# Mutating a nanobody against a cupin barrel protein

The starting design is a 120-residue nanobody set against the strands and loops of a Cupin 2 conserved barrel domain-containing protein from Alphaproteobacteria. All structures and binding effects here are predicted by computation, not measured in a laboratory.

Target: MELLEIYADADGETHFRRTEIEMELHDFAPPSQPINISKETASTSSLFLSAPPGWDEDFHPTPRKQLAVVLGGKATISVSDGDVIDVEPGNFLLLNDQDSKGHLTQVQGSENATFLLVGWVD

Starting nanobody: QVQLQESGGGSVQAGGSLRLSCVASGSGARIRNADWYRQAPGKQRELVAGILGGGRTRYGDFVKGRFTISRDNAKNTVYLQMDSLKPEDTAVYYCAAIIDLSPTYSRLYWGHGTQVTVSS

Computed backbone of the complex, before any changes:
């Protein structure tokens, strides 16, 4: 399983990178059959947000390392190196660009873009 | 090569008007989203106005209805009409645009900036 990450380099420029989420067969929920799961990651908090079209302002860094999961709508995400992705429901990414030039999120179309954010503990 | 070029900057007295243009050039390049930012000496860059591919616009709080962003897709151009200019609008104005290079590939480009100077 692939994880998309926004990270900051030593100069504060932001980039995308892709890493592998290692999956391993685990007896996660007996009496159900074993299932492939990732390594467990501790988390701090979770919240839902709903961004209306036009909400986006300027580049901003993440306030904390957090997983963002798109639940509804569509958005375009730009990083300071000029790379751009489009995200839609089912897409997710790790925001790891604290104290940097940040990223820009622009809601596409007329629907709100909705996200689940989960605080990520290393 | 894809380039964004701003024009239309200059000097004007307070209360005057300017129209900035941002033209994207390069084979196959199309502006999807575009934003105008400004930066005055010693200040942080701030959003002035933005326009999305679908035509939705947004404005920085300080604009207060004085500026209007628009686009002409046939000319691959975005405009900023600036009316009722104030000395505090003095800054370098930058165009930033997401440009579609192909149906599956887009990048964000910045222009080099155009100076706007408003005298009292």
């Amino acid at each position: 399983m692939e994880l998309l990450e926004i990270y900051a380099d030593a100069d504060g420029e932001t980039h995308f990178r892709r890493t592998e989420i290692e999956m391993e067969l685990h007896d996660f929920a007996p009496p159900s059959q074993p299932i492939n799961i990732s390594k467990e990651t501790a988390s701090t908090s979770s919240l839902f947000l709903s961004a209306p079209p036009g909400w986006d302002e300027d580049f901003h860094p993440t306030p904390r390392k957090q997983l963002a999961v798109v639940l509804g709508g569509k958005a375009t995400i730009s990083v300071s190196d000029g790379d751009v992705i489009d995200v839609e429901p089912g897409n997710f990414l790790l925001l790891n660009d604290q104290d940097s030039k940040g990223h820009l999120t622009q809601v596409q179309g007329s629907e709100n873009a909705t996200f689940l954010l989960v605080g990520w503990v290393d | 090569q894809v380039q964004l070029q701003e024009s239309g900057g200059g000097s004007v007295q307070a209360g005057g008007s300017l129209r900035l243009s941002c033209v994207a050039s390069g084979s196959g390049a199309r502006i999807r989203n575009a934003d105008w930012y400004r930066q005055a000496p010693g200040k942080q860059r701030e959003l002035v106005a933005g326009i999305l591919g679908g035509g939705r616009t947004r404005y920085g709080d300080f604009v207060k209805g004085r500026f209007t962003i628009s686009r002409d897709n046939a000319k691959n151009t975005v405009y900023l009409q600036m009316d009722s200019l104030k000395p505090e609008d003095t800054a370098v104005y930058y165009c930033a645009a997401i440009i579609d290079l192909s149906p599956t590939y887009s990048r964000l480009y910045w222009g080099h900036g155009t100076q706007v100077t408003v005298s009292s």

Numbering is sequential along each chain, rather than by an antibody scheme. The nanobody's CDR3 loop lies along target residues D81 to V84, while CDR1 reaches target T76, D86 and Q106. CDR2 meets target P53, D56 and Q106. The framework joins in too: its L47 rests on target E57, and its Y37 and R45 meet target D58.

Mutations always belong to the nanobody. Each design is compared with the parent, the best design so far.

## G54D

Nanobody G54, in CDR2, has no steady contact with the target. Is there room for an aspartate?

The design is predicted to bind far worse and has no reliable pose. No lost contact explains this, though the loop may need a backbone shape that glycine adopts most easily.

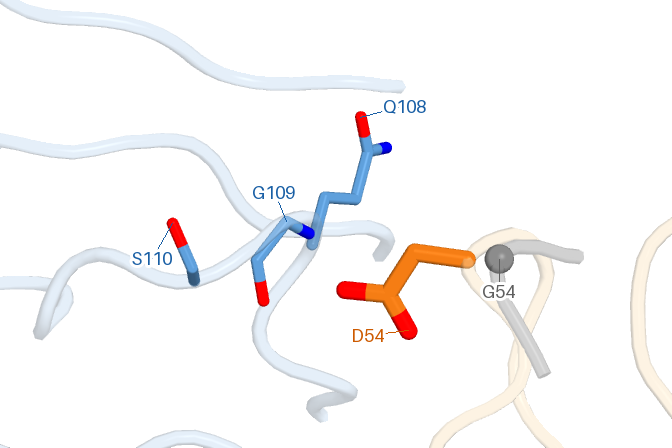
G54D overlaid on the parent's pose near target Q108, G109 and S110, with the old residue gray, the new orange and the target blue. The close-ups each come from a single predicted structure, whose polar contacts are dashed; some don't hold up in repeat predictions, and the text doesn't count them.

## R107W

In CDR3, R107 forms a salt bridge with target D83, hydrogen-bonds to the backbone of D81 and packs against G82. Can tryptophan's broad ring stand in?

The design ranks far worse, and its placement becomes uncertain. Tryptophan offers bulk but no positive charge, which this acidic turn probably requires.

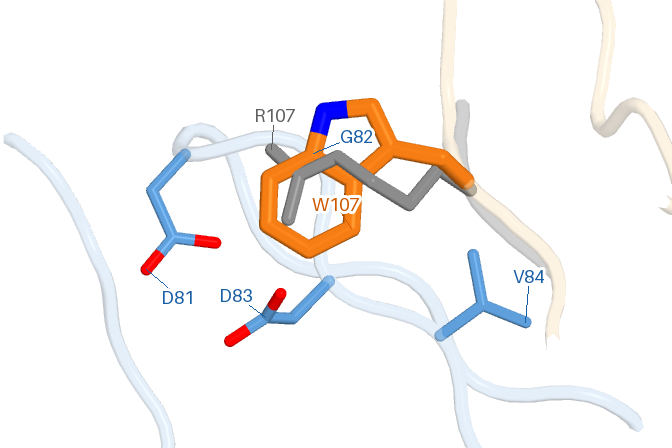
R107W overlaid on the parent's pose beside target D81 to V84.

## R107N

What if the same arginine, with its links to target D81, G82 and D83, becomes a polar asparagine?

Predicted binding falls sharply, and no clear pose emerges. Asparagine can donate hydrogen bonds, but it is short and neutral, so polarity alone seems insufficient.

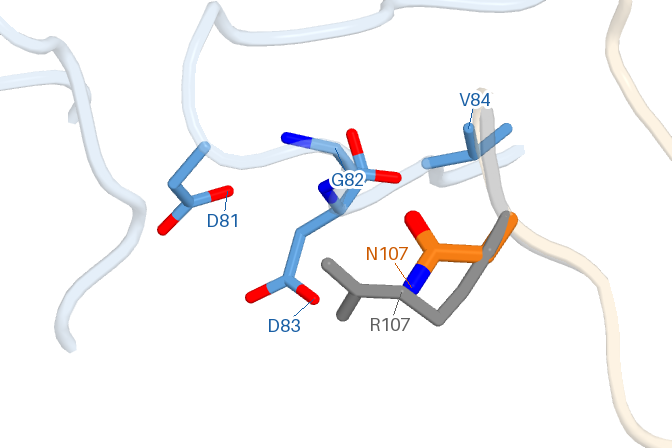
R107N overlaid on the parent's pose beside target D81 to V84.

## I98Y

CDR3's I98 rests against target V84. What does a larger tyrosine make of that hydrophobic contact?

The mutation is computed to be highly unfavorable, leaving the docking unresolved. A rigid ring may not fit where the compact isoleucine sits.

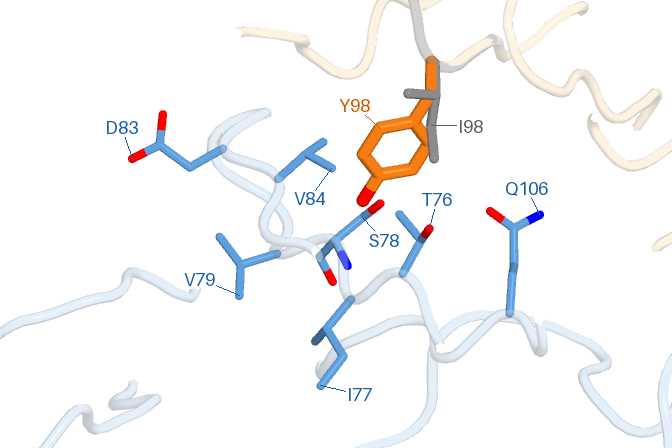
I98Y overlaid on the parent's pose near target T76, S78, V84 and Q106.

## R32I

In CDR1, R32 hydrogen-bonds to target T76 and forms a salt bridge with D86. How does a hydrophobic isoleucine fare here?

It is predicted to diminish binding greatly, and the nanobody finds no dependable position. Isoleucine can make neither polar interaction, which is the likely cause.

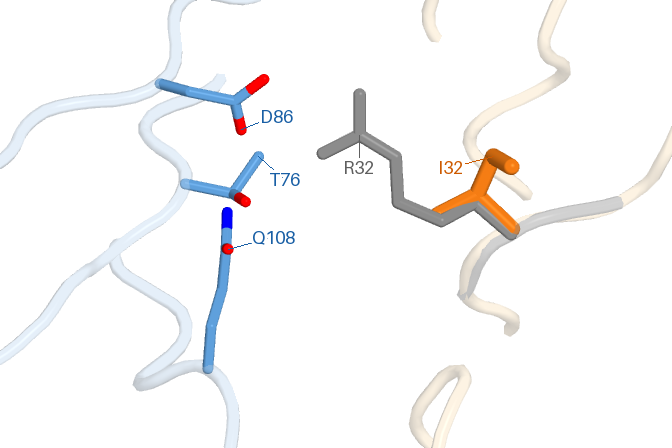
R32I overlaid on the parent's pose near target T76, D86 and Q108.

## I99V

I99, in CDR3, makes no lasting contact with the target. Does trimming it by one carbon matter?

The modelled interface improves, and this design becomes the parent. V99 has no steady contact either, but neighboring I98 now packs against target T76. The smaller side chain may let the loop settle differently.

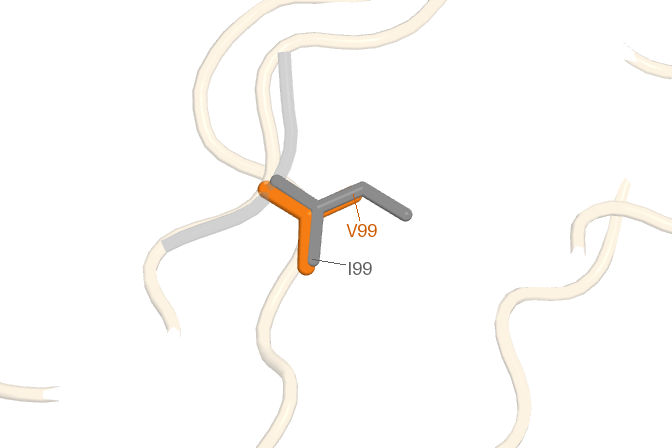
I99V, with no target residue close enough to be drawn.

## R32N

Could asparagine take over from R32 in the hydrogen bond to target T76 and the pairing with D86?

The design ranks far below its parent, without a trustworthy pose. The amide is polar, but it lacks the length and charge that arginine probably needs to engage both partners.

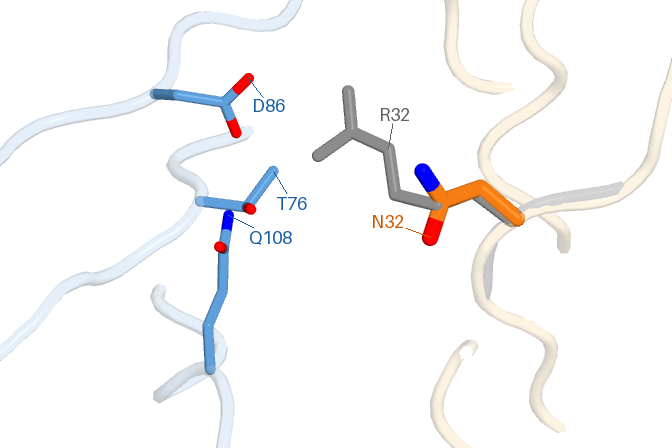
R32N overlaid on the parent's pose near target T76, D86 and Q108.

## R58H

In the parent, CDR2's R58 packs against target G54 and hydrogen-bonds to the backbone of target D56. What happens with histidine?

The modelled interface deteriorates badly. H58 still touches target G54 and hydrogen-bonds to its backbone, but the bond to D56 is gone. Arginine's reach and charge likely suit this loop, where target D56, E57 and D58 are all acidic.

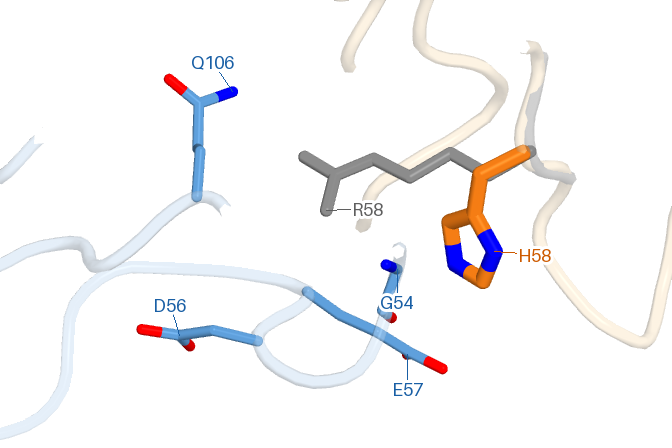
R58H beside target G54, D56, E57 and Q106.

## D35P and L52V

CDR1's D35 hydrogen-bonds to target Q106, while CDR2's L52 now only grazes target V107 and G109. What follows from putting proline at the first and valine at the second?

The pair is predicted to bind far worse, and no convincing complex forms. Proline cannot make aspartate's hydrogen bond and may distort the backbone, but the two mutations cannot be judged separately.

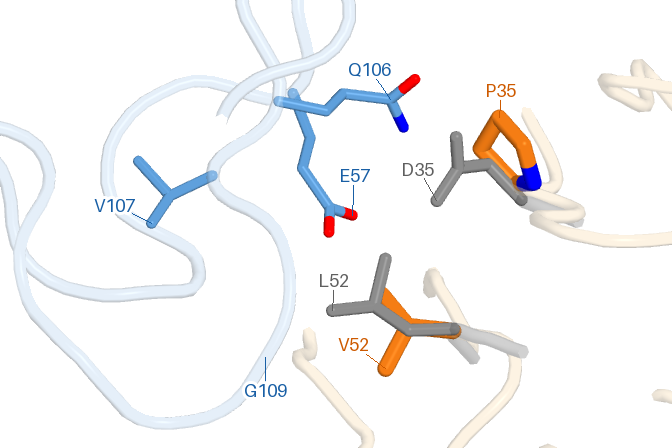
D35P and L52V near target E57, Q106, V107 and G109.

## R56I and L108Y

CDR2's R56 leans on target P53. CDR3's L108 packs against target F59 and G82, and its backbone hydrogen-bonds to that of G82. How do isoleucine and tyrosine do in their places?

Together they are predicted to boost binding, and both are carried forward. I56 packs against target S110. Y108 keeps leucine's contacts and adds target S78 and L104, while nanobody R58 gains a hydrogen bond to the backbone of target G54. The ring plausibly covers more surface, though neither mutation can take the credit alone.

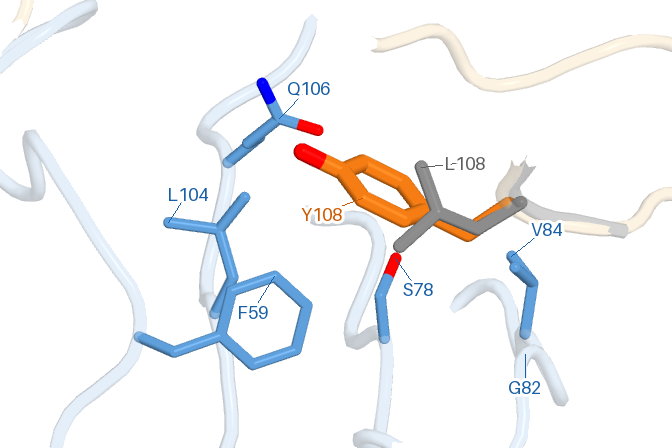
L108Y among target F59, S78, G82 and L104.

## R107W on the new parent

R107 still engages target D81, G82 and D83. With tyrosine next door, does tryptophan behave differently?

Again the design ranks far worse and lacks a settled pose. The apparent need for a charged partner to target D83 persists.

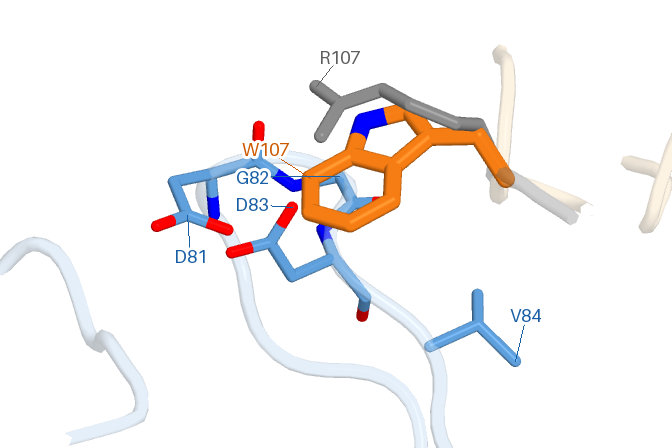
R107W overlaid on the updated parent's pose beside target D81 to V84.

## R32S

Serine is small and carries a hydroxyl. Can it replace R32 opposite target T76 and D86?

The mutation is computed to be very unfavorable, with the binding position left in doubt. Like isoleucine and asparagine, serine is shorter and uncharged, again pointing to the lost salt bridge and reach.

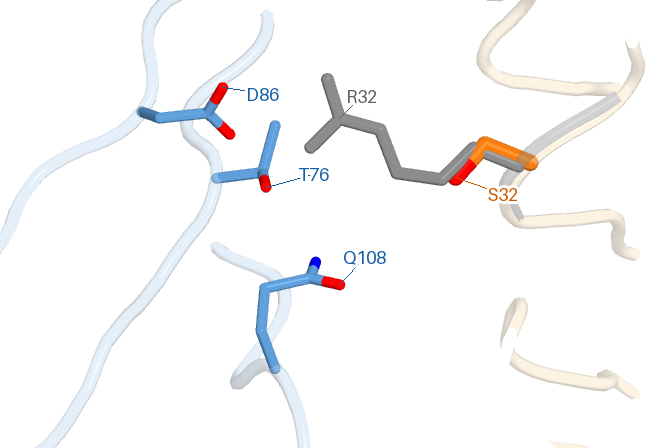
R32S overlaid on the parent's pose near target T76, D86 and Q108.

## Y108D

Nanobody Y108 covers target F59, S78, G82 and L104 and holds the backbone bond to G82. What does aspartate do here?

The design is predicted to bind much worse and has no credible pose. Aspartate probably gives up packing while bringing negative charge to an already acidic face.

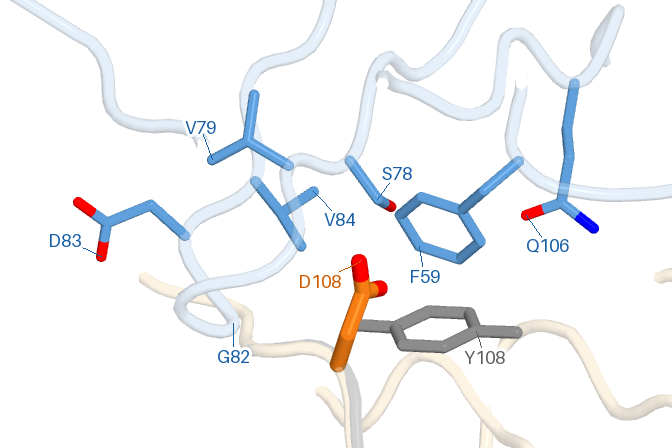
Y108D overlaid on the parent's pose near target F59, S78, G82 and D83.

## N33Y and Y108K

CDR1's N33 only brushes target Q106 in this parent, whereas Y108 sits against target F59, S78, G82 and L104. What about tyrosine at 33 with a positive lysine at 108?

This combination ranks far worse, and the nanobody cannot be placed with confidence. Lysine may pack poorly against F59, or the new tyrosine may crowd the interface; either or both could be responsible.

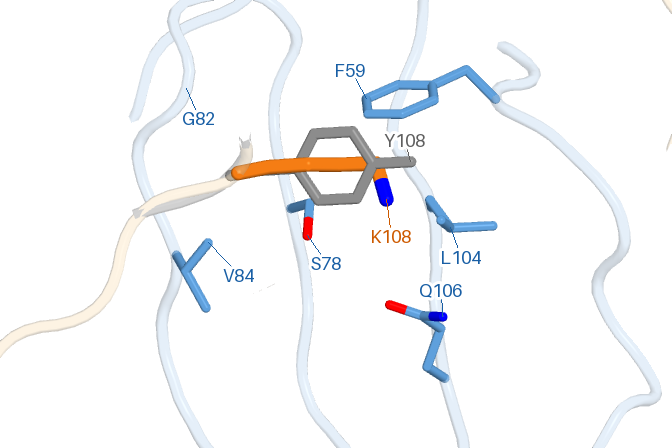
Y108K among target F59, S78, G82 and L104.

## S106F

CDR3's S106 touches target V84. Is phenylalanine a suitable partner for that valine?

Predicted binding drops steeply, and the pose is no longer well defined. The likely trouble is size, since a ring needs much more room than serine.

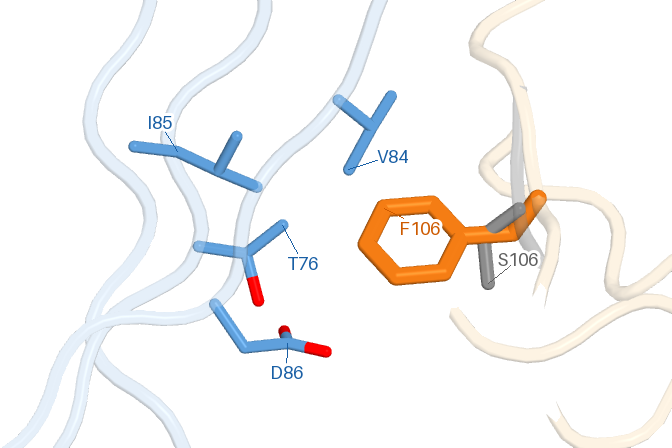
S106F overlaid on the parent's pose near target T76, V84, I85 and D86.

## S106V

And if S106, against target V84, grows only as far as valine?

Here too the modelled interface deteriorates greatly. V106 keeps the contact with V84, but nanobody R32 loses its hydrogen bond to target T76. Even modest extra bulk, or the loss of serine's hydroxyl, may disturb the neighboring contacts.

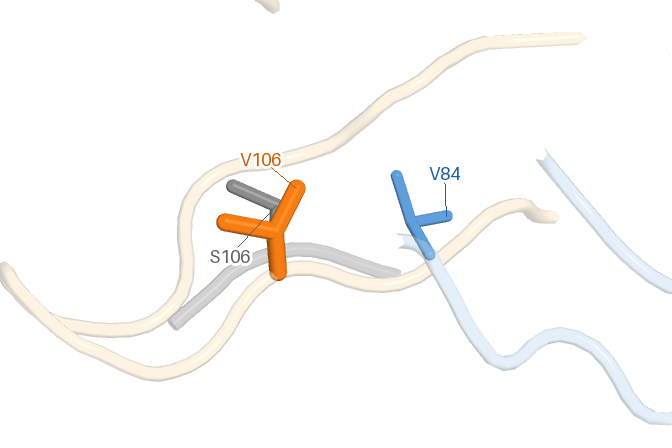
S106V beside target V84.

## Y108H

Histidine has a smaller ring than tyrosine. How does it handle Y108's place against target F59, S78, G82 and L104?

The design is predicted to bind better and becomes the parent. H108 keeps the packing on F59 and S78 and the backbone bond to G82, but gives up the packing on G82 and L104. Framework residue W110 now also meets target F59, so the compact ring may allow a closer fit around that phenylalanine.

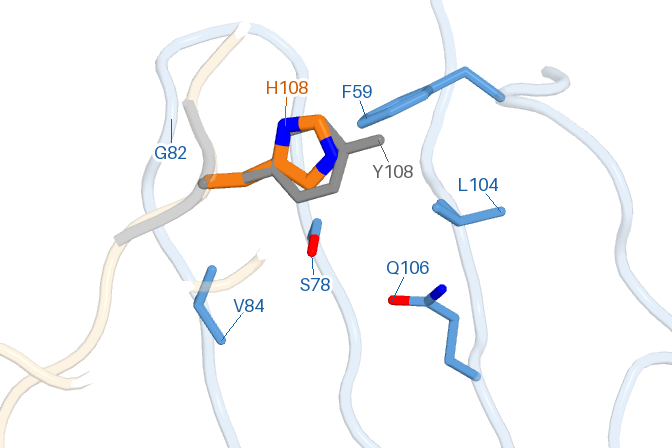
Y108H among target F59, S78, G82 and L104.

## R107G

What if glycine removes the R107 side chain altogether, along with its contacts to target D81, G82 and D83?

The design ranks far worse and yields no reliable complex. Large, polar and minimal replacements all fare alike, suggesting that arginine's charge and reach are what count.

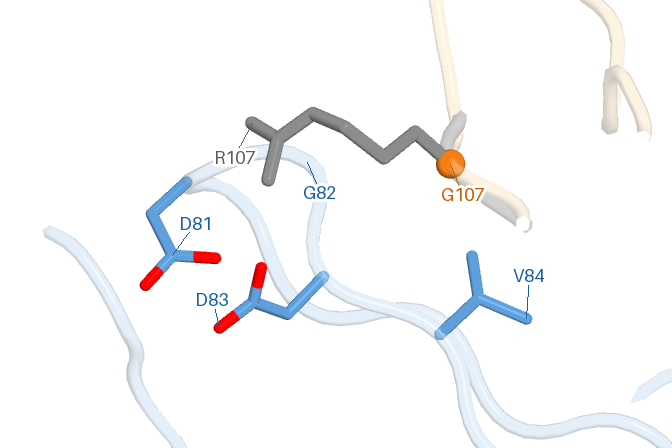
R107G overlaid on the parent's pose beside target D81 to V84.

## What this target wants

The best design carries R56I, I99V and L108H, the last reached by way of tyrosine. It is predicted to bind far better than the starting nanobody, with a confidently modelled interface.

Final nanobody: QVQLQESGGGSVQAGGSLRLSCVASGSGARIRNADWYRQAPGKQRELVAGILGGGITRYGDFVKGRFTISRDNAKNTVYLQMDSLKPEDTAVYYCAAIVDLSPTYSRHYWGHGTQVTVSS

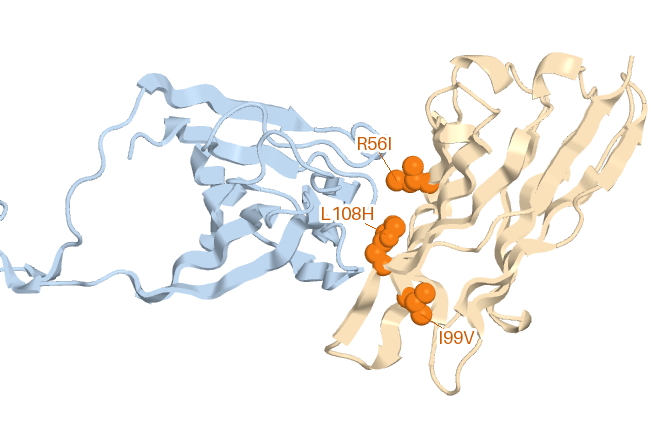
The final complex, with the target pale blue, the nanobody pale orange and the side chains that differ from the start as orange spheres.

The predictions favor three nanobody arginines on this acidic face: R32 for target T76 and D86, R107 for the D81 to D83 turn, and R58 for the backbone of target G54 and D56. Every replacement tried at these positions ranks far worse.

They also favor a compact ring at nanobody position 108, packing on target F59 and S78 with W110 alongside, while its backbone pairs with target G82. Nearby, the preferred side chains are modest in size: isoleucine at 98, valine at 99 and serine at 106. I56 rests on target P53 and S110, although its own contribution is never isolated. Nanobody N33 and D35 hydrogen-bond to target Q106, and framework Y37, R45 and L47 hold target E57 and D58, but none of these is tested alone.

The predictions argue against giving up those three arginines, adding bulk at nanobody positions 98 or 106, and placing aspartate at 54 or 108.